The target was a GntR family transcriptional regulator: MFDEGTPLFVQIAERLAGDVVDGTLPEGARVPSSNEFAAFYRINPATAAKGINLLVDQGVLEKRRGVGMFVVPGAREQLLAARRDRFADQFVVPMLAEARRLGLDLAAVLASVEQTDRALPDHDPDRSGPDSGSVLTQTPAVVPRTPKEAS

Our starting point was a helical minibinder of 91 residues: SGDEERDERENELFFRLMWRMFGAQTEAAARRAVRRYIRNFSGPEEALEVAQRQHRKNIRHFRESAPGDRAALRRIQAIFRRAEELLAEEI

In silico complex, binder last:
Amino acid sequence: MFDEGTPLFVQIAERLAGDVVDGTLPEGARVPSSNEFAAFYRINPATAAKGINLLVDQGVLEKRRGVGMFVVPGAREQLLAARRDRFADQFVVPMLAEARRLGLDLAAVLASVEQTDRALPDHDPDRSGPDSGSVLTQTPAVVPRTPKEAS
Amino acid sequence: SGDEERDERENELFFRLMWRMFGAQTEAAARRAVRRYIRNFSGPEEALEVAQRQHRKNIRHFRESAPGDRAALRRIQAIFRRAEELLAEEI
Repeated sequence: MFDEGTPLFVQIAERLAGDVVDGTLPEGARVPSSNEFAAFYRINPATAAKGINLLVDQGVLEKRRGVGMFVVPGAREQLLAARRDRFADQFVVPMLAEARRLGLDLAAVLASVEQTDRALPDHDPDRSGPDSGSVLTQTPAVVPRTPKEAS
Repeated sequence: SGDEERDERENELFFRLMWRMFGAQTEAAARRAVRRYIRNFSGPEEALEVAQRQHRKNIRHFRESAPGDRAALRRIQAIFRRAEELLAEEI
């Protein structure tokens, strides 16, 4: 189900990007048209087009005039690199801010990270669980937009 | 509205199946997508029944939203049919 706090077209873009990252939508593959995507989700084709166009603007997808929309070669690596660049800002900074509020020093934080890592079901870094490939689980719900409702 | 919430959830699951089927370049990838979809149901018979229901609803929506795009219609129908074939093989 779509998140209520993020605009629908952003969530569509995030799902597409996640599918590129996890290999569900391979590099060079044809992306569904906005009409096809809208039919799969039973949503407005204009909303689907906005989501797809975000990825075109980012260089993840490309239009091939008269042929369709395709995943750019190297898009997976581009997306992974961008996520790694934002990892500290999106996850580590908030974690350290909370640690400081709780009076945890760096050693305590590192111990907590190691303990938590040992408790997680997937310790293999090249292995992904069923839920780890979802772009939506990695994106904060910061925009106050109503998700698509069932009709 | 319990029926509407169930349909919304079923359509979400069906969408993820179709999306994975669309991107699948090998038979093994397509079968993995189908087996992942089945896990959301009591078994492959229920999964197929839901997929067929969503198929009909999504084709109806497509005809209302994009009636002139026959190429997309053919691609959608082919993917739906292939998913249903693979679901039936799991029974």

The site centred on the target's helical stretch from Asn35 to Tyr41 and on Arg42, in the loop just beyond. Binder helix 1 lay against the target's Phe37, Phe40 and Tyr41, helix 3 ran past its Ala39 and Arg42, and helix 4 met its Glu36. Bear in mind that every structure and binding outcome here was predicted by a model, and none was measured. Each mutant was built on, and compared with, the best design so far, which we'll call the template.

## Arg16 to Ala

Changing Arg16 to Ala, in binder helix 1, had a neutral predicted effect, and the template stayed. The arginine had sat near the like charge of target Arg15, while alanine made no lasting contact. Any relief from repulsion may have been offset as the binder shifted and its Asn58 lost a hydrogen bond to target Ala39.

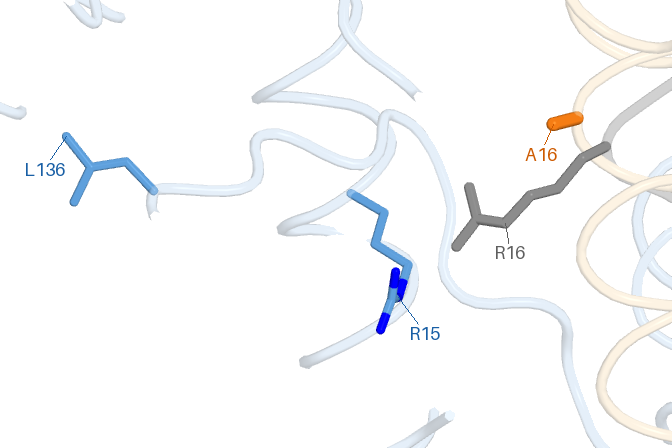
Arg16 to Ala, with the old side chain in gray, the new in orange, and target Arg15 and Leu136 in blue. Throughout, dashed lines are the polar contacts of just the one model drawn; some don't hold up in repeat predictions, and the text doesn't count them.

## Arg36 to Val

In binder helix 2, Arg36 to Val was also predicted to be neutral and was set aside. The arginine had rested on target Pro130 and hydrogen-bonded to its backbone. Valine did neither, suggesting that this loop contact mattered little.

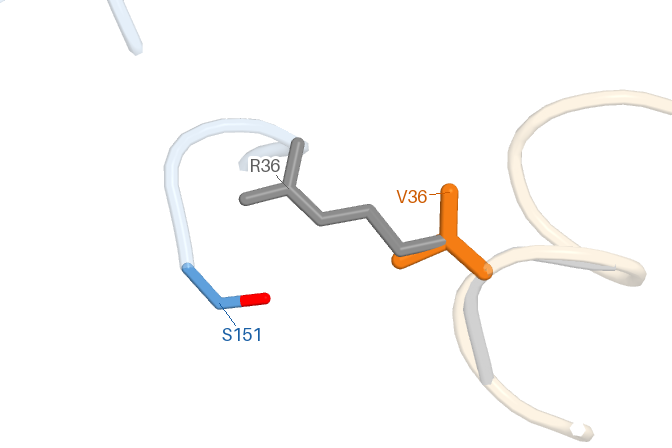
Arg36 to Val, with the old binder laid onto the new pose and target Ser151 drawn.

## Ile76 to Asp

The predicted effect of Ile76 to Asp, in binder helix 4, was negative, so the template held. Isoleucine had nestled against target Glu36, Ala39 and Phe40, but the mutant could not be placed reliably. A carboxylate probably suited neither the nonpolar surface nor the neighbouring acid.

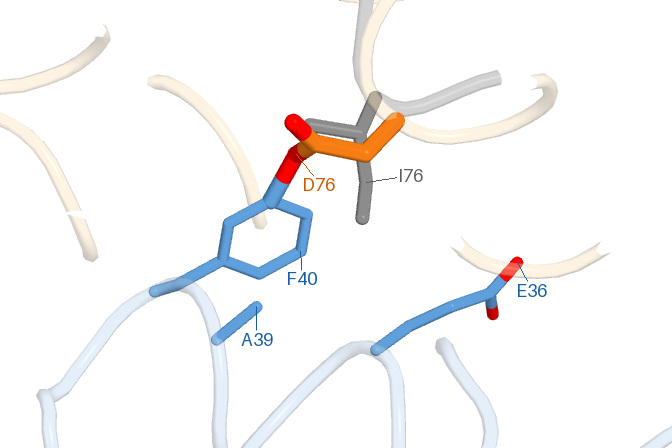
Ile76 to Asp beside target Glu36, Ala39 and Phe40.

## Arg36 to Leu

Back in helix 2, Arg36 to Leu came out neutral in the prediction and was not kept. Like valine, leucine let go of target Pro130. The binder shifted, its Arg16 gaining a salt bridge to target Asp19 while its Phe80 left target Phe40.

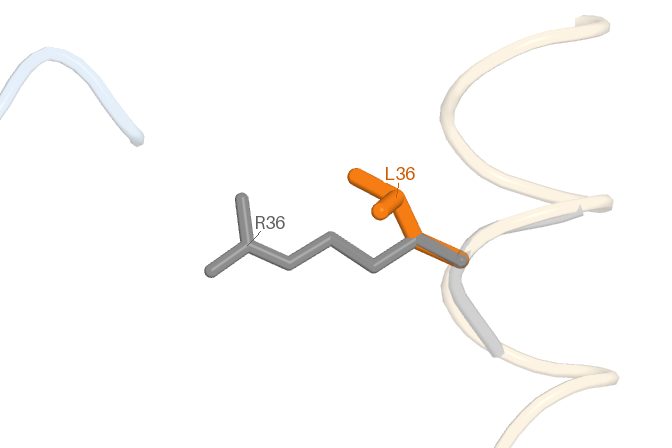
Arg36 to Leu, with the old binder laid onto the new pose.

## Gln54 to Trp

Gln54 to Trp, in binder helix 3, had a negative predicted effect and was dropped. Glutamine had hydrogen-bonded to target Arg42. With tryptophan the binding geometry became uncertain, perhaps because the bulky ring crowded that arginine.

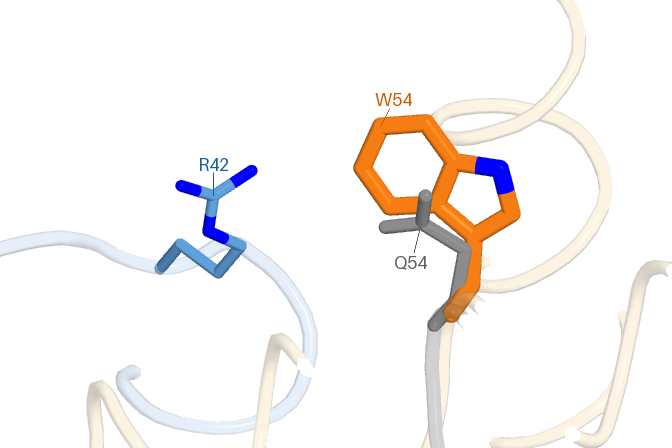
Gln54 to Trp beside target Arg42.

## Asp7 to Gln

For Asp7 to Gln in helix 1, the predicted effect was neutral, leaving the template alone. Aspartate's salt bridge to target Arg42 disappeared, and glutamine found no stable partner. The bridge seemed dispensable, possibly because other binder residues also held Arg42.

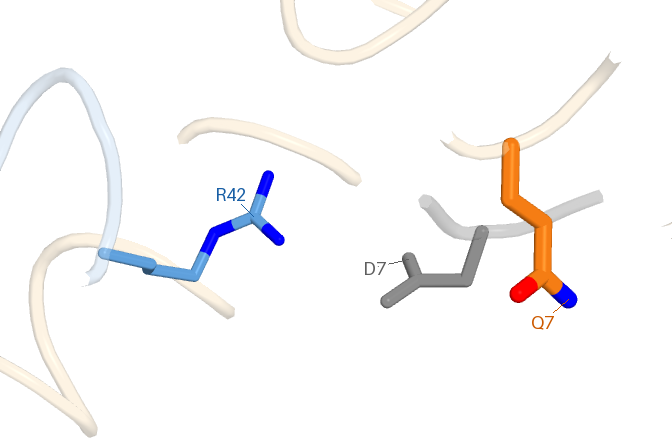
Asp7 to Gln, shown with target Arg42.

## Phe22 to Leu

Further along helix 1, Phe22 to Leu was predicted to be neutral and was not adopted. The ring had covered target Val31, Pro32 and Phe40. Leucine still reached Pro32 and Phe40, so a smaller hydrophobic group apparently sufficed.

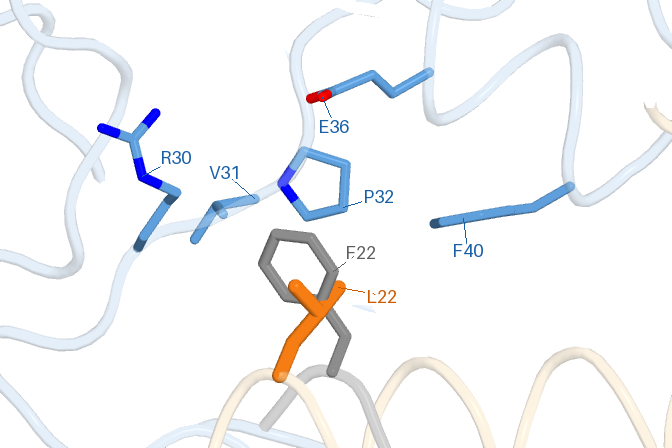
Phe22 to Leu among target Arg30, Val31, Pro32, Glu36 and Phe40.

## Phe15 to Gly

Phe15 to Gly, in binder helix 1, had a positive predicted effect, and this mutant became the template. Phenylalanine had pressed against target Phe37, Phe40 and Tyr41, whereas glycine only grazed Phe40 and Tyr41. That loss hardly explains a gain. Removing the ring may have let the binder settle differently: its Phe22 now reached target Arg30, and its Ile79 met target Phe40.

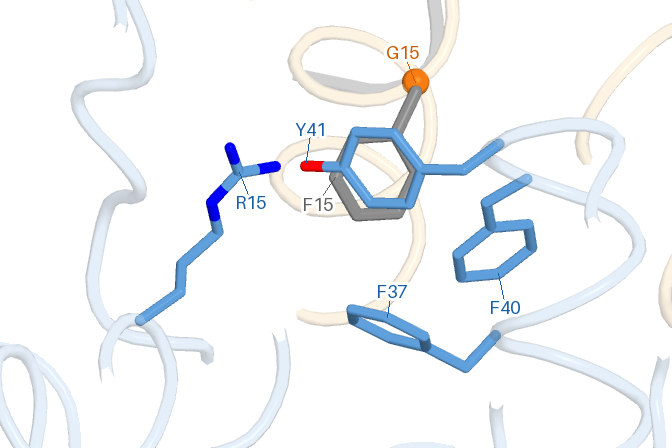
Phe15 to Gly facing target Arg15, Phe37, Phe40 and Tyr41.

## Arg20 to Ser, Arg32 to Ser, Asn58 to Tyr

This mutant combined Arg20 to Ser, Arg32 to Ser and Asn58 to Tyr, in binder helices 1, 2 and 3 respectively. The predicted effect was strongly negative, and it was discarded. No dependable pose emerged. Neither arginine had a steady contact in the template, but Asn58 had hydrogen-bonded to target Arg42 and the backbone of Ala39 and Phe40. That made the tyrosine a plausible cause, though it was never tried alone.

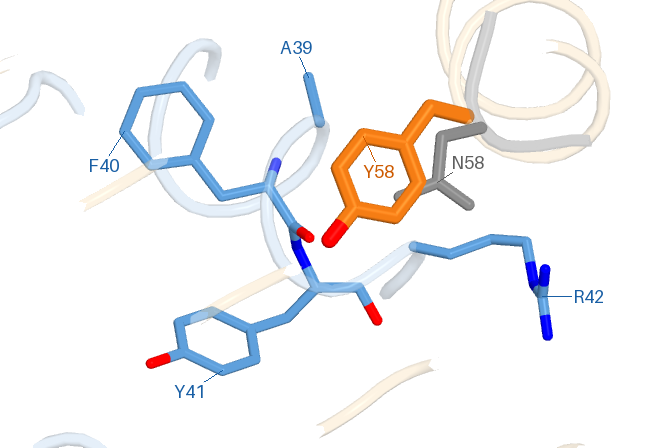
Asn58 to Tyr, laid onto the earlier pose, with target Ala39, Phe40, Tyr41 and Arg42.

## Glu8 to Ala, Glu12 to Phe, Ile76 to Tyr

Together, Glu8 to Ala and Glu12 to Phe in helix 1 and Ile76 to Tyr in helix 4 gave a positive predicted effect, and all entered the template. Position 8 only brushed target Met1, before and after. Position 12 traded a salt bridge with target Arg15 for broader packing across Met1, Phe2, Arg15 and Tyr41. Position 76 went from target Glu36 and Ala39 to Ala39 and Phe40. Added aromatic packing may have helped, but we cannot credit any single change.

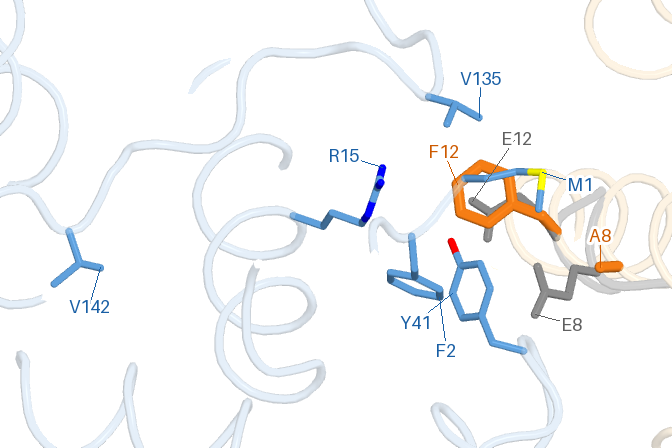
Glu12 to Phe and Glu8 to Ala, with target residues including Met1, Phe2, Arg15 and Tyr41.

## Arg16 to Tyr, Phe62 to Ile, Arg75 to Trp

Next came Arg16 to Tyr, Phe62 to Ile and Arg75 to Trp, in helices 1, 3 and 4. Their joint predicted effect was strongly negative, and none was kept. Where arginine had made only glancing contact, Tyr16 leaned on target Arg15 and hydrogen-bonded to Asp19. However, binder position 62 lost target Asn35, and position 75 gave up its salt bridge to target Glu36 while reaching Phe40. The losses may have outweighed the gains, though the blame cannot be divided.

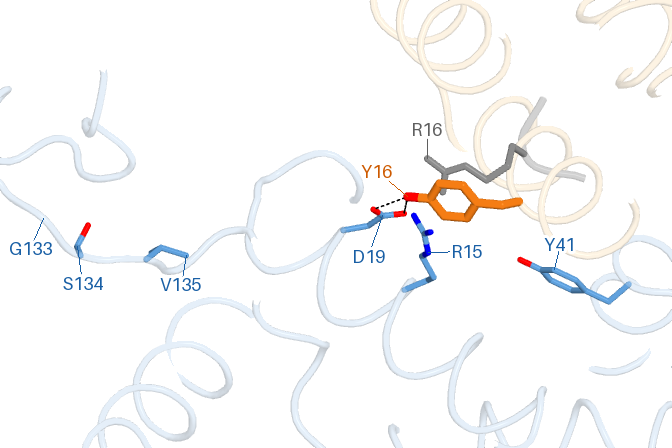
Arg16 to Tyr, with target residues including Arg15, Asp19 and Tyr41.

## Asn58 to Asp

In helix 3, Asn58 to Asp had a large negative predicted effect, so the template stood. The mutant had no trustworthy pose. Asparagine's amide can donate hydrogen bonds to backbone carbonyls, such as those of target Ala39 and Phe40. Aspartate has nearly the same shape but cannot donate, which probably mattered more than any attraction to target Arg42.

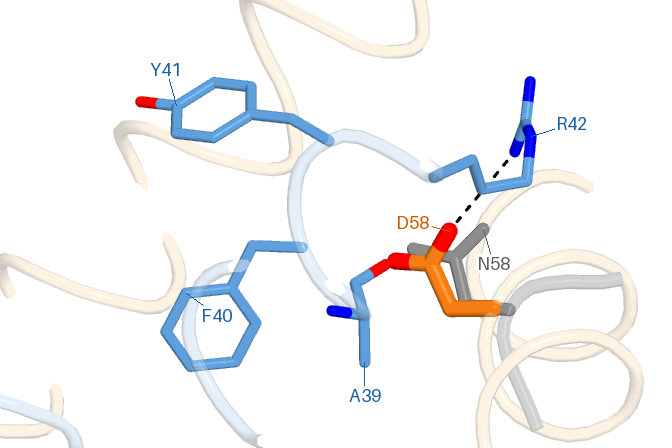
Asn58 to Asp beside target Ala39, Phe40, Tyr41 and Arg42.

## Asn11 to Ile

The prediction for Asn11 to Ile, in helix 1, was negative, and the change was dropped. Isoleucine lay against target Tyr41 and Arg42 but lacked asparagine's hydrogen bond to the Tyr41 backbone. The binder shifted, and its Asn58 lost the bond to target Phe40. These polar losses may account for the result.

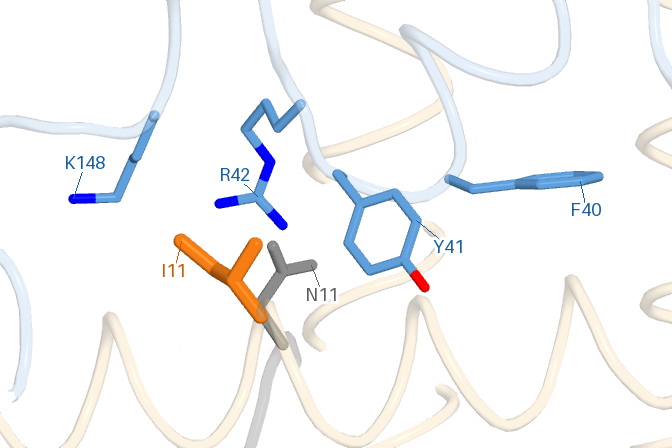
Asn11 to Ile with target Phe40, Tyr41, Arg42 and Lys148.

## Ala8 to Thr

Ala8 to Thr in helix 1 was neutral in the prediction, so alanine stayed. Either side chain merely skimmed target Met1, as we might expect at the rim of an interface.

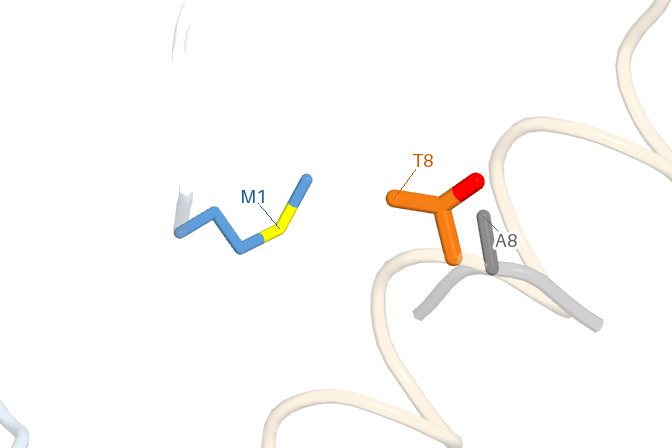
Ala8 to Thr near target Met1.

## Trp19 to Met

With Trp19 to Met, in helix 1, the predicted effect was strongly positive, giving us a new template. Methionine kept tryptophan's contacts with target Leu25, Pro32, Phe37 and Phe40 and added Tyr41, while giving up Leu16 and a hydrogen bond to Asp19. Nearby, binder Arg16 gained a hydrogen bond to target Tyr41, and binder Phe22 reached target Leu25. A flexible chain probably fitted this hydrophobic patch better than a rigid ring.

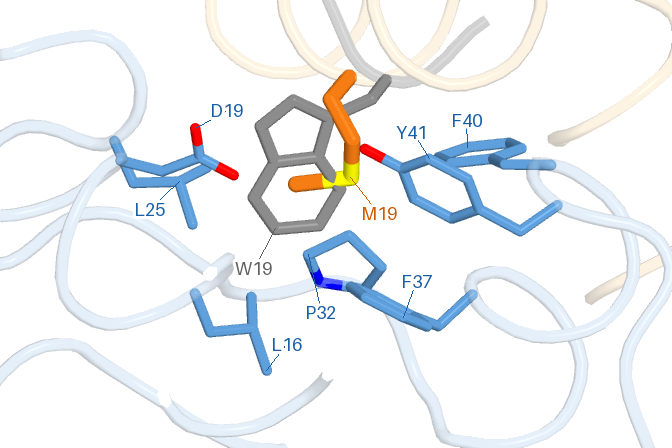
Trp19 to Met among target Leu16, Asp19, Leu25, Pro32, Phe37, Phe40 and Tyr41.

## Asn11 to Asp

Asn11 to Asp, in helix 1, had a neutral predicted effect and was not carried forward. The hydrogen bond to the backbone of target Tyr41 gave way to a salt bridge with Arg42, which in turn lost its bonds to binder Asp7 and Gln54. Unlike isoleucine, aspartate offered a polar replacement, which may have evened the trade.

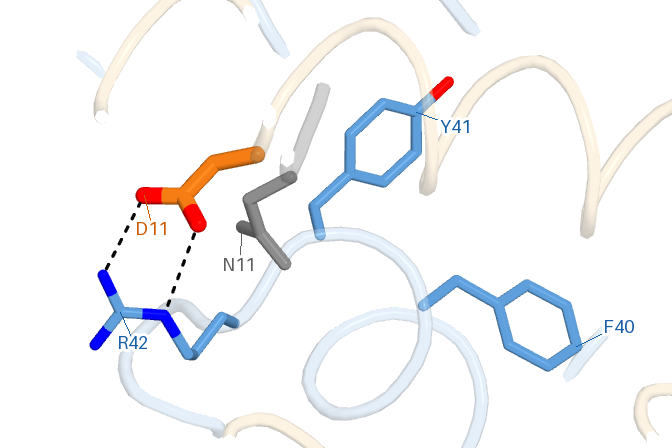
Asn11 to Asp beside target Phe40, Tyr41 and Arg42.

## The best design and what the target wanted

The best design carried Glu8 to Ala, Glu12 to Phe, Phe15 to Gly, Trp19 to Met and Ile76 to Tyr, with a strongly positive predicted effect relative to the start and a confidently modelled interface.

Its sequence was: SGDEERDARENFLFGRLMMRMFGAQTEAAARRAVRRYIRNFSGPEEALEVAQRQHRKNIRHFRESAPGDRAALRRYQAIFRRAEELLAEEI

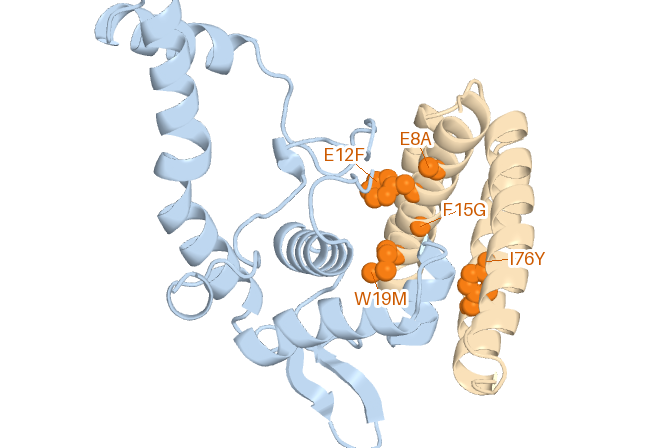
The whole complex, with the target in pale blue, the binder in pale orange and the changed side chains as orange spheres.

So what should you take away? The predictions favored a hydrophobic face over target Leu25, Pro32, Phe37, Phe40 and Tyr41, with flexible methionine at binder position 19, glycine rather than phenylalanine at 15, and phenylalanine or leucine at 22. Aromatics at 12 and 76 were favored as a package with Ala8.

Around target Arg42 and the backbone before it, they favored polar partners: the donating amide of binder Asn58, glutamine at 54, and asparagine or aspartate at 11. Binder positions 7, 8 and 36 tolerated the changes tried. The choices to avoid, by these predictions, were an acid at 58 or 76, tryptophan at 54, isoleucine at 11, and the combinations that disturbed Asn58 or replaced Arg16, Phe62 and Arg75 together.